# Molecular recognition of Prefoldin subunit 1 by a minibinder

The target is Prefoldin subunit 1 from Brettanomyces.

Target sequence: MNNQLQSQKSDLQNANVVLSDLTIRNQLIDVSLKELQNSTNEVVWESCGKAFMKVGSKQYTTKLESEKKDNSNLINDVNKKKNYLETSINNTVDNMNKVLDRIEQAHQASA

Starting design: SSEIVTIEGANIRVILVVGEEATPPVLIPDGDSPTIIFPVRKEDYESKSIEEILEELKADFEESLAAATDPEEREVLQLAIDNLEQLLEELRNQ

Folding the sequences together gives this model.
């Protein structure tokens, strides 16, 4: 039970890290999409290692929109896992408290 | 969450996106007035001046220019480098 609680809390912490990373990436995508909407240029230059690669502005916009959609779906899935983990942790703690209460009551009854 | 810092010069705009990771910049060459979206780490943003950050960006573009053989790539990098130097001069004179 203690090992289960530790594993559950570790999984919850990992879920929070993933949510933070995905949220920050979508905020960067939003900035990029706003600037592409304000620009009349037909191309952008994306860094790839030391080189810069020419990419069509519409093609790049579509790529970013697709990534944002995928990230949003992952955020939803991770939030579901987080909710299950929070419930599981609460149940584990409640069960531990019930066991401790039964031990305390048994101790007091024999006294 | 990300912090957005816009540095506007006469012929260039640099948008710093302050967050968890530094990622490679994106260059939008809008005629003679490029926009550069530059994701930087929060730790770097908090420990460096804006001038230092822009000097490093310029140095990264200079390295890319030295390795580039495509004439169109070289032209856009040279424009970005020249306009970053102008922005740095503008900041030094404020």
């Amino acid at each position: 039970m203690n090992n289960q609680l530790q594993s559950q809390k570790s999984d919850l912490q990992n879920a929070n890290v993933v949510l933070s990373d995905l949220t920050i990436r979508n905020q960067l995508i939003d900035v990029s999409l706003k600037e592409l909407q304000n620009s009349t240029n037909e191309v952008v230059w994306e860094s790839c290692g030391k080189a810069f690669m020419k990419v069509g502005s519409k093609q790049y916009t579509t790529k970013l929109e697709s990534e944002k959609k995928d990230n949003s779906n992952l955020i939803n899935d991770v939030n579901k896992k987080k909710n299950y983990l929070e419930t599981s942790i609460n149940n584990t703690v409640d069960n531990m408290n019930k066991v401790l209460d039964r031990i305390e009551q048994a101790h007091q009854a024999s006294a | 969450s990300s912090e957005i810092v816009t540095i506007e010069g006469a012929n260039i705009r640099v948008i710093l996106v302050v967050g968890e990771e530094a990622t490679p910049p994106v260059l939008i060459p809008d005629g003679d007035s490029p926009t550069i979206i530059f994701p930087v780490r929060k730790e770097d943003y908090e420990s460096k001046s804006i001038e230092e950050i822009l000097e490093e960006l310029k140095a990264d573009f200079e390295e890319s220019l030295a390795a580039a053989t495509d004439p169109e790539e070289r032209e856009v990098l040279q424009l970005a480098i020249d306009n970053l130097e102008q922005l740095l001069e503008e900041l030094r004179n404020q």

The structures and binding outcomes below are all computational estimates drawn from modelled interfaces; none has been measured.

## p.Glu20Asn

The first mutant replaced Glu20, in a binder loop, with asparagine, and was predicted to bind better than the starting design. Glu20 had packed against the target's Ile24. Asn20 kept that contact and added hydrogen bonds to the target's Ser20 and Asp21. A likely reason is charge: glutamate is negative, as is Asp21, whereas asparagine is neutral and can hydrogen-bond beside it. The swap was carried forward, making this mutant the baseline.

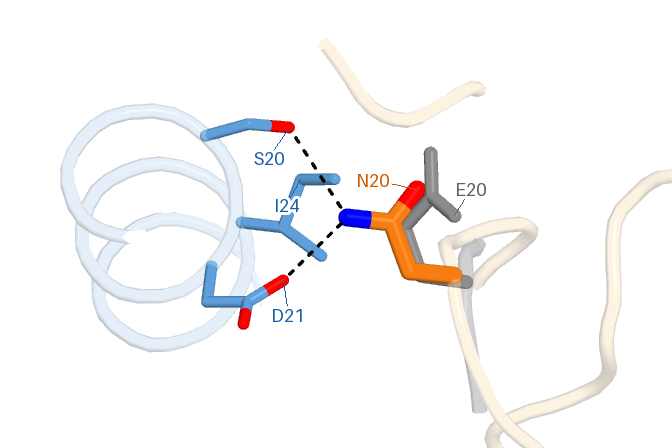
Close-up of p.Glu20Asn, with the old side chain in gray, the new one in orange and the target's Ser20, Asp21 and Ile24 in blue. The close-ups each come from a single predicted structure, whose polar contacts are dashed; the text counts only contacts that most of the models share.

## p.Pro34Leu

Replacing Pro34, on the binder's fourth strand, with leucine gave a further predicted gain. Neither side chain had a lasting contact with the target, so any benefit was indirect. Elsewhere, the binder's Leu27 gained packing against the target's Phe52, while Pro29 lost a backbone hydrogen bond to Asn41 and Ile37 lost its contact with Val31. These mixed changes do not clearly explain the result. Leu34 was kept in the new baseline.

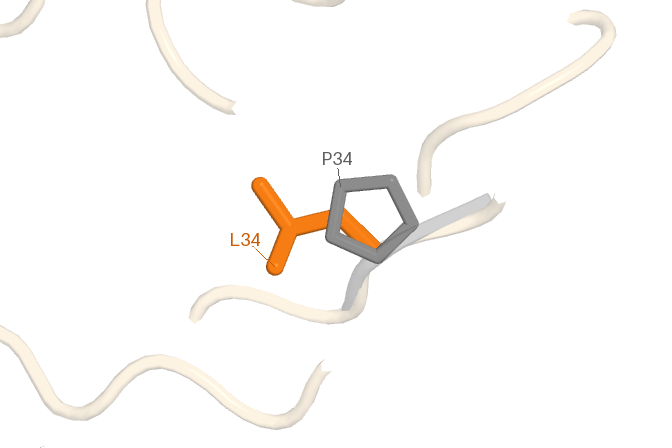
Close-up of p.Pro34Leu, with the old side chain in gray and the new one in orange; no target residue is close enough to be drawn.

## p.Pro39Met

Also on the fourth strand, Pro39 was exchanged for methionine, and the mutant outperformed the baseline in silico. Proline had touched only the target's Leu28; methionine packed against both Ile24 and Leu28. Its longer, apolar side chain probably suits these two apolar neighbors. Other contacts appeared too: binder Glu21 formed a salt bridge with target Arg25, Ile28 packed against Leu36, and the backbone hydrogen bond from Pro29 to Asn41 returned. Met39 joined the baseline.

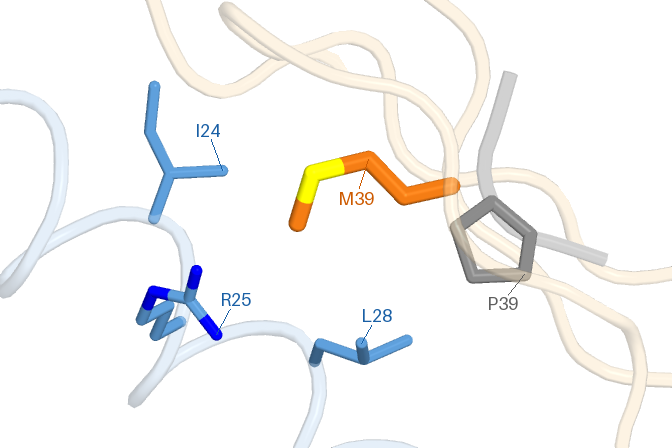
Close-up of p.Pro39Met, with the old side chain in gray, the new one in orange and the target's Ile24, Arg25 and Leu28 in blue.

## p.Glu73Leu

On the binder's third helix, Glu73 became leucine, with essentially no predicted change in binding. The glutamate had packed against the target's Trp45 and Phe52 and hydrogen-bonded to the backbone of Phe52. Leucine kept the packing but, being apolar, could not keep the hydrogen bond. A new backbone-to-backbone hydrogen bond between binder Pro25 and target Ser47 may have offset that loss. The baseline retained Glu73.

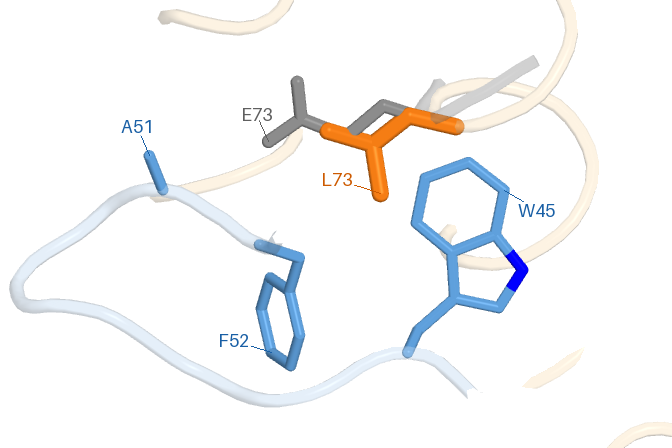
Close-up of p.Glu73Leu, with the old side chain in gray, the new one in orange and the target's Trp45, Ala51 and Phe52 in blue.

## p.Val17Leu

Val17, on the second strand, was enlarged to leucine, and predicted binding stayed about level. Valine had packed against the target's Leu28, and leucine extended the contact to Gln27 and Val31. Meanwhile, the binder's Ile4 lost its own contact with Val31. The larger side chain may simply have taken over a surface that Ile4 already covered. Valine remained in the baseline.

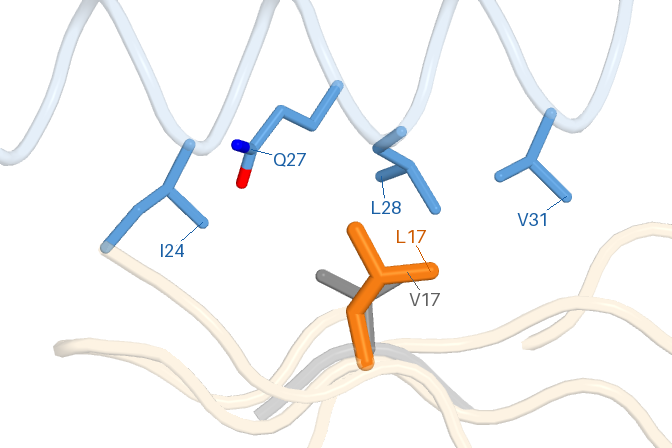
Close-up of p.Val17Leu, with the old side chain in gray, the new one in orange and the target's Ile24, Gln27, Leu28 and Val31 in blue.

## p.Ile37Pro

The swap of Ile37 for proline, on the fourth strand, left the mutant roughly equal to the baseline in silico. Isoleucine had packed against the target's Val31, Ser32 and Glu35. The smaller proline made only marginal contact with Leu28, Val31 and Ser32, although the binder's Met39 newly packed against Arg25. The isoleucine's contacts therefore seem less critical than their number suggests. Ile37 stayed in place.

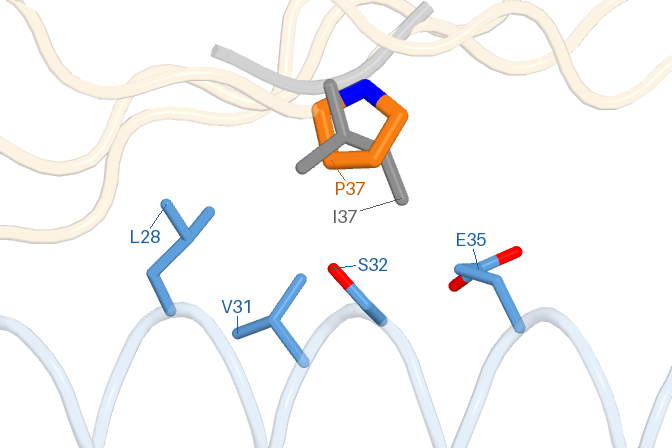
Close-up of p.Ile37Pro, with the old side chain in gray, the new one in orange and the target's Leu28, Val31, Ser32 and Glu35 in blue.

## p.Val76Ile

Extending Val76 to isoleucine, on the third helix, was predicted to be neutral. Both side chains packed against the target's Trp45, and no other contact changed. The two residues are alike in being branched and apolar, so the additional carbon probably added little to a contact already made. The baseline went forward with valine.

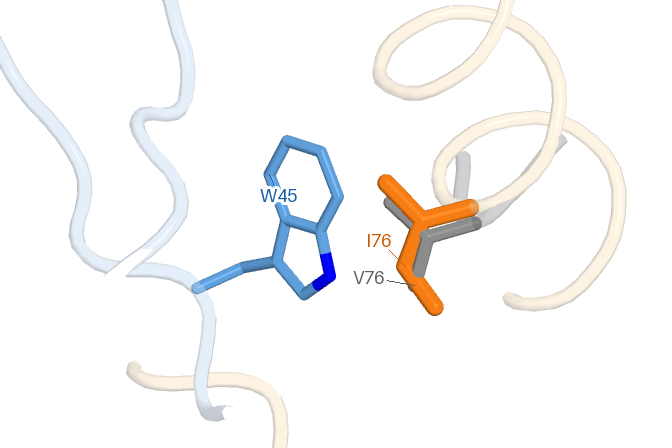
Close-up of p.Val76Ile, with the old side chain in gray, the new one in orange and the target's Trp45 in blue.

## p.Met39Trp

Position 39 was revisited, this time exchanging methionine for tryptophan, and the mutant was predicted to bind far worse. Met39 had packed against the target's Ile24 and Leu28. Trp39 still met Ile24 but gave up Leu28 for Arg25, and the salt bridge between binder Glu21 and target Arg25 disappeared. The likeliest reason is size: the bulky aromatic ring appears to fit poorly where the slimmer methionine was accommodated. Met39 was retained.

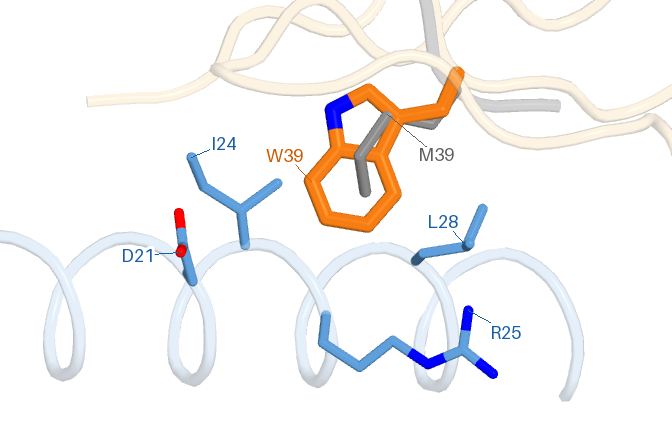
Close-up of p.Met39Trp, with the old side chain in gray, the new one in orange and the target's Asp21, Ile24, Arg25 and Leu28 in blue.

## p.Ser1Arg

At the binder's first residue, in a loop, serine was changed to arginine, and binding was predicted to be about the same. Neither residue had a lasting contact with the target, and nothing else at the interface shifted. Even a large change in size and charge would be expected to matter little so far from any partner. Ser1 remained.

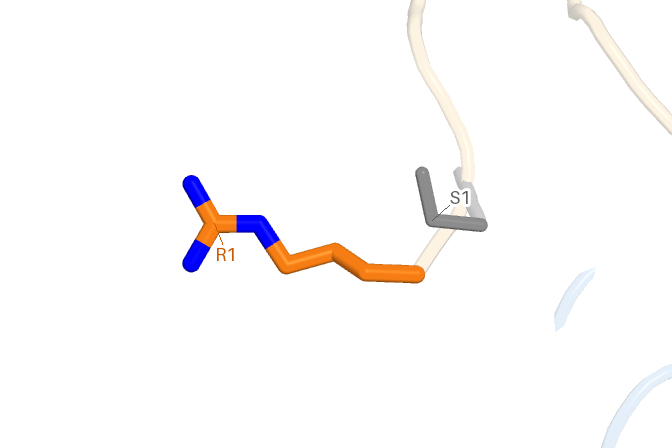
Close-up of p.Ser1Arg, with the old side chain in gray and the new one in orange; no target residue is close enough to be drawn.

## p.Ser2Pro

Next along the same loop, Ser2 gave way to proline, and the mutant matched the baseline in silico. Serine had packed against the target's Ile24 and hydrogen-bonded to Gln27. Proline lost both interactions but packed against Gln27 instead. That new packing may have made up for the missing hydrogen bond, which in any case does not look essential. Serine was left in the baseline.

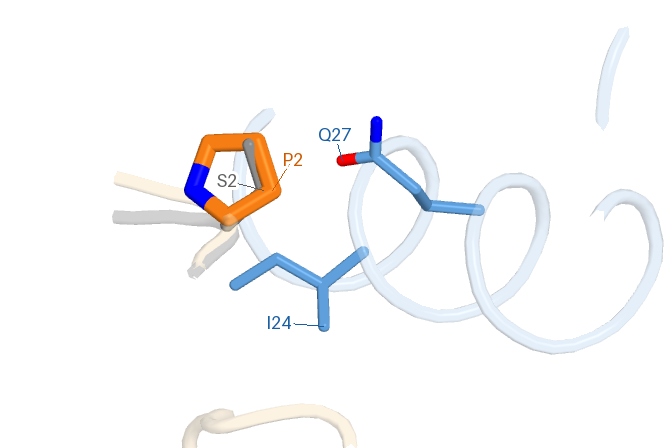
Close-up of p.Ser2Pro, with the old side chain in gray, the new one in orange and the target's Ile24 and Gln27 in blue.

## p.Ile37His

Histidine in place of Ile37 was predicted to impair binding. It still packed against the target's Val31 and Ser32 and gained a hydrogen bond to Ser32, but it lost the contact with Glu35. Lost packing alone is a poor explanation, because proline gave up more at this position without a predicted penalty. Histidine's polarity beside apolar Val31 may be part of the cost, though the contacts do not settle it. Isoleucine was kept.

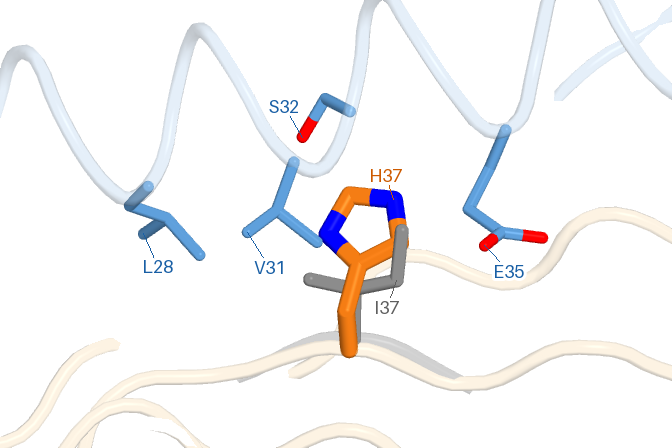
Close-up of p.Ile37His, with the old side chain in gray, the new one in orange and the target's Leu28, Val31, Ser32 and Glu35 in blue.

## p.Asp30Val

On the third strand, Asp30 was replaced by valine, with no appreciable predicted effect. Aspartate had hydrogen-bonded to the target's Thr40; valine, which has no polar group in its side chain, packed against Asn41 instead. The binder's Ile28 also reached Asn41, while Pro29 lost its backbone hydrogen bond to that residue. New packing and lost hydrogen bonds may roughly have balanced. The baseline still carried Asp30.

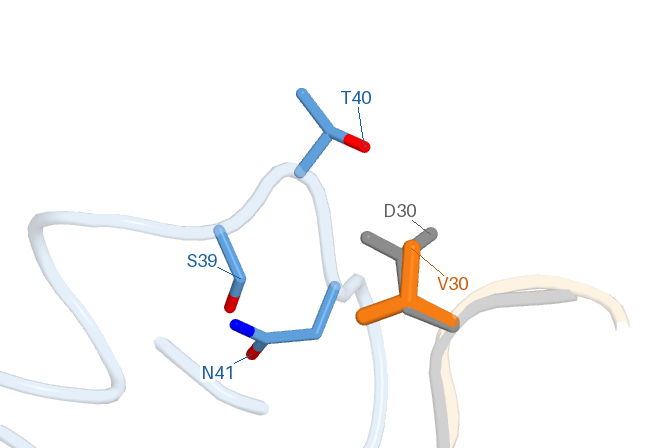
Close-up of p.Asp30Val, with the old side chain in gray, the new one in orange and the target's Ser39, Thr40 and Asn41 in blue.

## p.Val26Ile

Val26, also on the third strand, was lengthened to isoleucine, and predicted binding barely moved. Valine had packed against the target's Tyr60. Isoleucine kept that contact and added Val44, Trp45 and Glu46, as its larger side chain might allow. Why this broader contact brought no predicted gain is not evident from the model. The swap was not adopted.

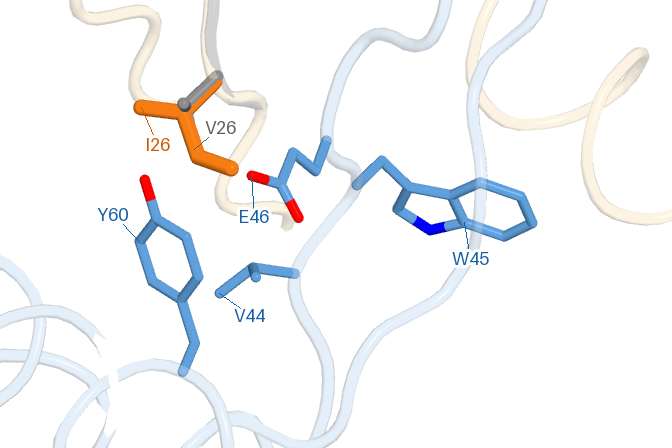
Close-up of p.Val26Ile, with the old side chain in gray, the new one in orange and the target's Val44, Trp45, Glu46 and Tyr60 in blue.

## p.Arg13His

Exchanging Arg13, on the second strand, for histidine produced a mutant predicted to bind about as well as the baseline. Arginine had formed a salt bridge with the target's Glu35, whereas histidine made only a glancing contact with it. The opposite charges make arginine a sensible partner for Glu35, but this salt bridge seems to contribute little to the predicted outcome. Arg13 stayed.

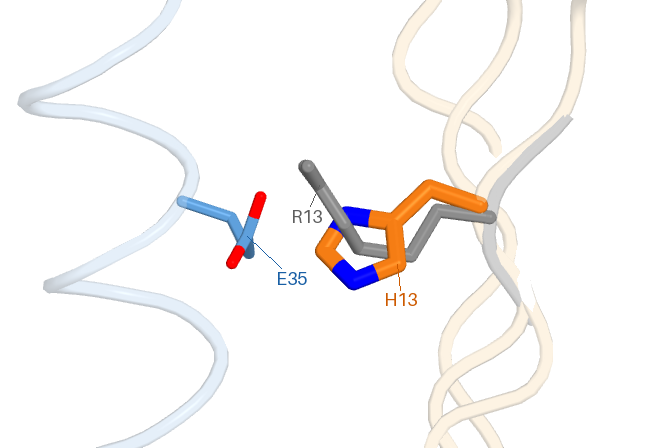
Close-up of p.Arg13His, with the old side chain in gray, the new one in orange and the target's Glu35 in blue.

## p.Leu77Tyr

Leu77, on the third helix, became tyrosine, and the predicted outcome was unchanged within the model's resolution. Leucine had packed against the target's Phe52. Tyrosine did the same and hydrogen-bonded to the Phe52 backbone, but binder Glu73 lost both its packing against Phe52 and its own hydrogen bond to that backbone. The new tyrosine thus seems to have replaced a neighbor's contacts rather than added to them. Leucine remained in the baseline.

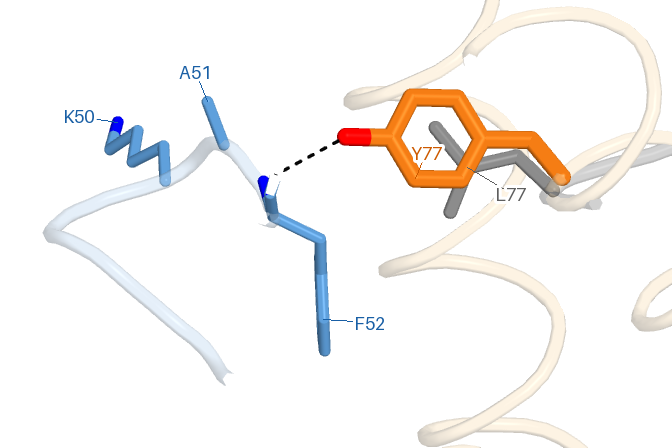
Close-up of p.Leu77Tyr, with the old side chain in gray, the new one in orange and the target's Lys50, Ala51 and Phe52 in blue.

## p.Glu72Arg

Reversing the charge at position 72, on the third helix, by putting arginine in place of glutamate was predicted to leave binding about the same. Glu72 had packed against the target's Trp45 and Lys54 and formed a salt bridge with Lys54. Arg72 kept the Trp45 contact but set one positive charge near another. That should be unfavorable, so the retained packing against Trp45 may matter more here than the charge pairing. Glu72 was not displaced.

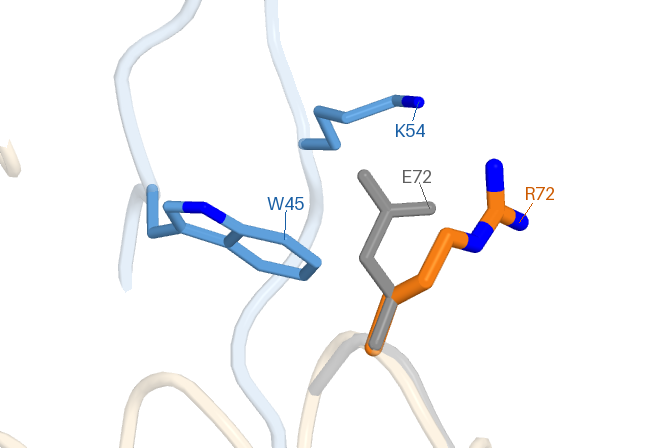
Close-up of p.Glu72Arg, with the old side chain in gray, the new one in orange and the target's Trp45 and Lys54 in blue.

## p.Val26Glu

With glutamate at position 26 instead of valine, the mutant performed on a par with the baseline in silico. Glutamate still packed against the target's Tyr60 and gained hydrogen bonds to Tyr60 and Ser32. The salt bridge between binder Glu21 and target Arg25 was lost, however. The new polar contacts may have compensated for that loss and for placing a charge where an apolar residue had been. Valine was carried on.

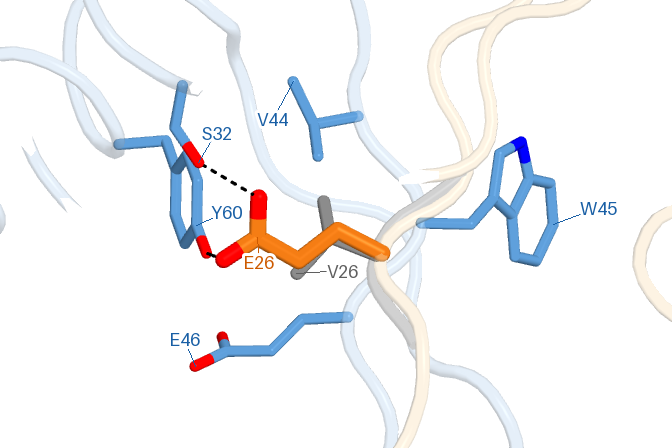
Close-up of p.Val26Glu, with the old side chain in gray, the new one in orange and the target's Ser32, Val44, Trp45, Glu46 and Tyr60 in blue.

## p.Val26Arg

Arginine at the same position was predicted to destabilize the complex. It packed against the target's Tyr60 and hydrogen-bonded to it, but the binder's Pro29 lost its backbone hydrogen bond to Asn41. That loss is not a sufficient explanation, since p.Asp30Val shared it without a predicted penalty. The contacts leave the reason open. Val26 was retained.

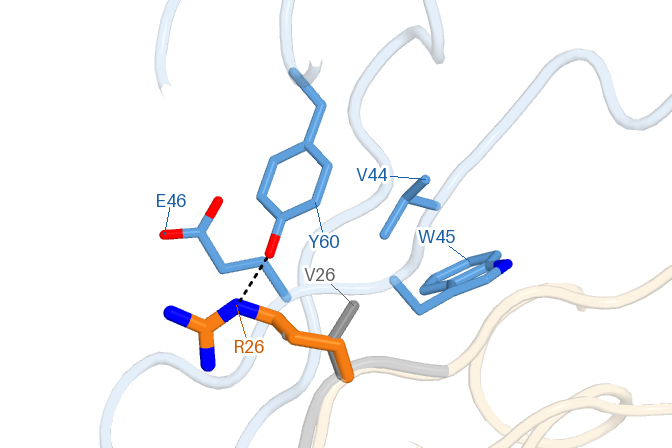
Close-up of p.Val26Arg, with the old side chain in gray, the new one in orange and the target's Val44, Trp45, Glu46 and Tyr60 in blue.

## p.Val17Ile

At position 17, isoleucine replaced valine and was predicted to make no real difference. Both side chains packed against the target's Leu28, with no other contact altered. As with leucine at this position, a slightly larger apolar residue was accommodated but brought no predicted advantage. The baseline kept Val17.

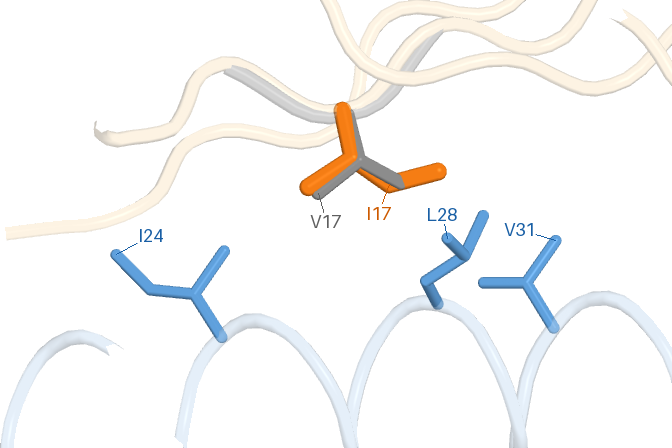
Close-up of p.Val17Ile, with the old side chain in gray, the new one in orange and the target's Ile24, Leu28 and Val31 in blue.

## The overall best design

The best design combined p.Glu20Asn, p.Pro34Leu and p.Pro39Met, and was predicted to bind far better than the starting design.

Final design: SSEIVTIEGANIRVILVVGNEATPPVLIPDGDSLTIIFMVRKEDYESKSIEEILEELKADFEESLAAATDPEEREVLQLAIDNLEQLLEELRNQ

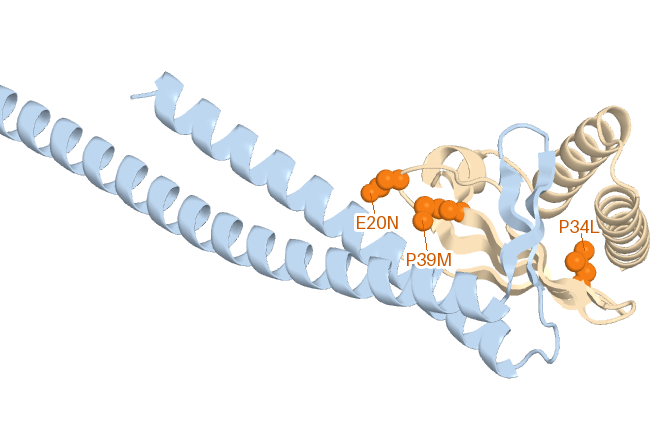
The whole final complex, with the target in pale blue, the binder in pale orange and the side chains that differ from the start shown as orange spheres.

## What this target wants from a binder

The predictions favor a neutral, hydrogen-bonding asparagine at binder position 20, facing the target's Ser20 and Asp21. At position 39 they favor a slender apolar side chain: methionine spans Ile24 and Leu28, whereas tryptophan is best avoided. Leucine is favored over proline at position 34, but its benefit is indirect and unexplained.

Other positions are more permissive. Position 17 accepts valine, leucine or isoleucine against Leu28. Position 37 tolerates isoleucine or proline, but histidine is disfavored. Position 26 accepts valine, isoleucine or glutamate near Tyr60, but not arginine without a predicted loss.

On the third helix, positions 72, 73, 76 and 77 meet Trp45 and Phe52. Each tolerated the one swap tried there, and all four replacements kept packing against at least one of those aromatic residues. Preserving such packing looks prudent, though no mutant tested its complete removal.

Individual polar contacts were often expendable: changing Ser2, Arg13, Asp30 or Glu72 cost a hydrogen bond or salt bridge without a clear predicted loss. The broader lesson is that fit and compatible chemistry count for more than the number of contacts. Larger side chains and extra hydrogen bonds did not reliably improve predicted binding.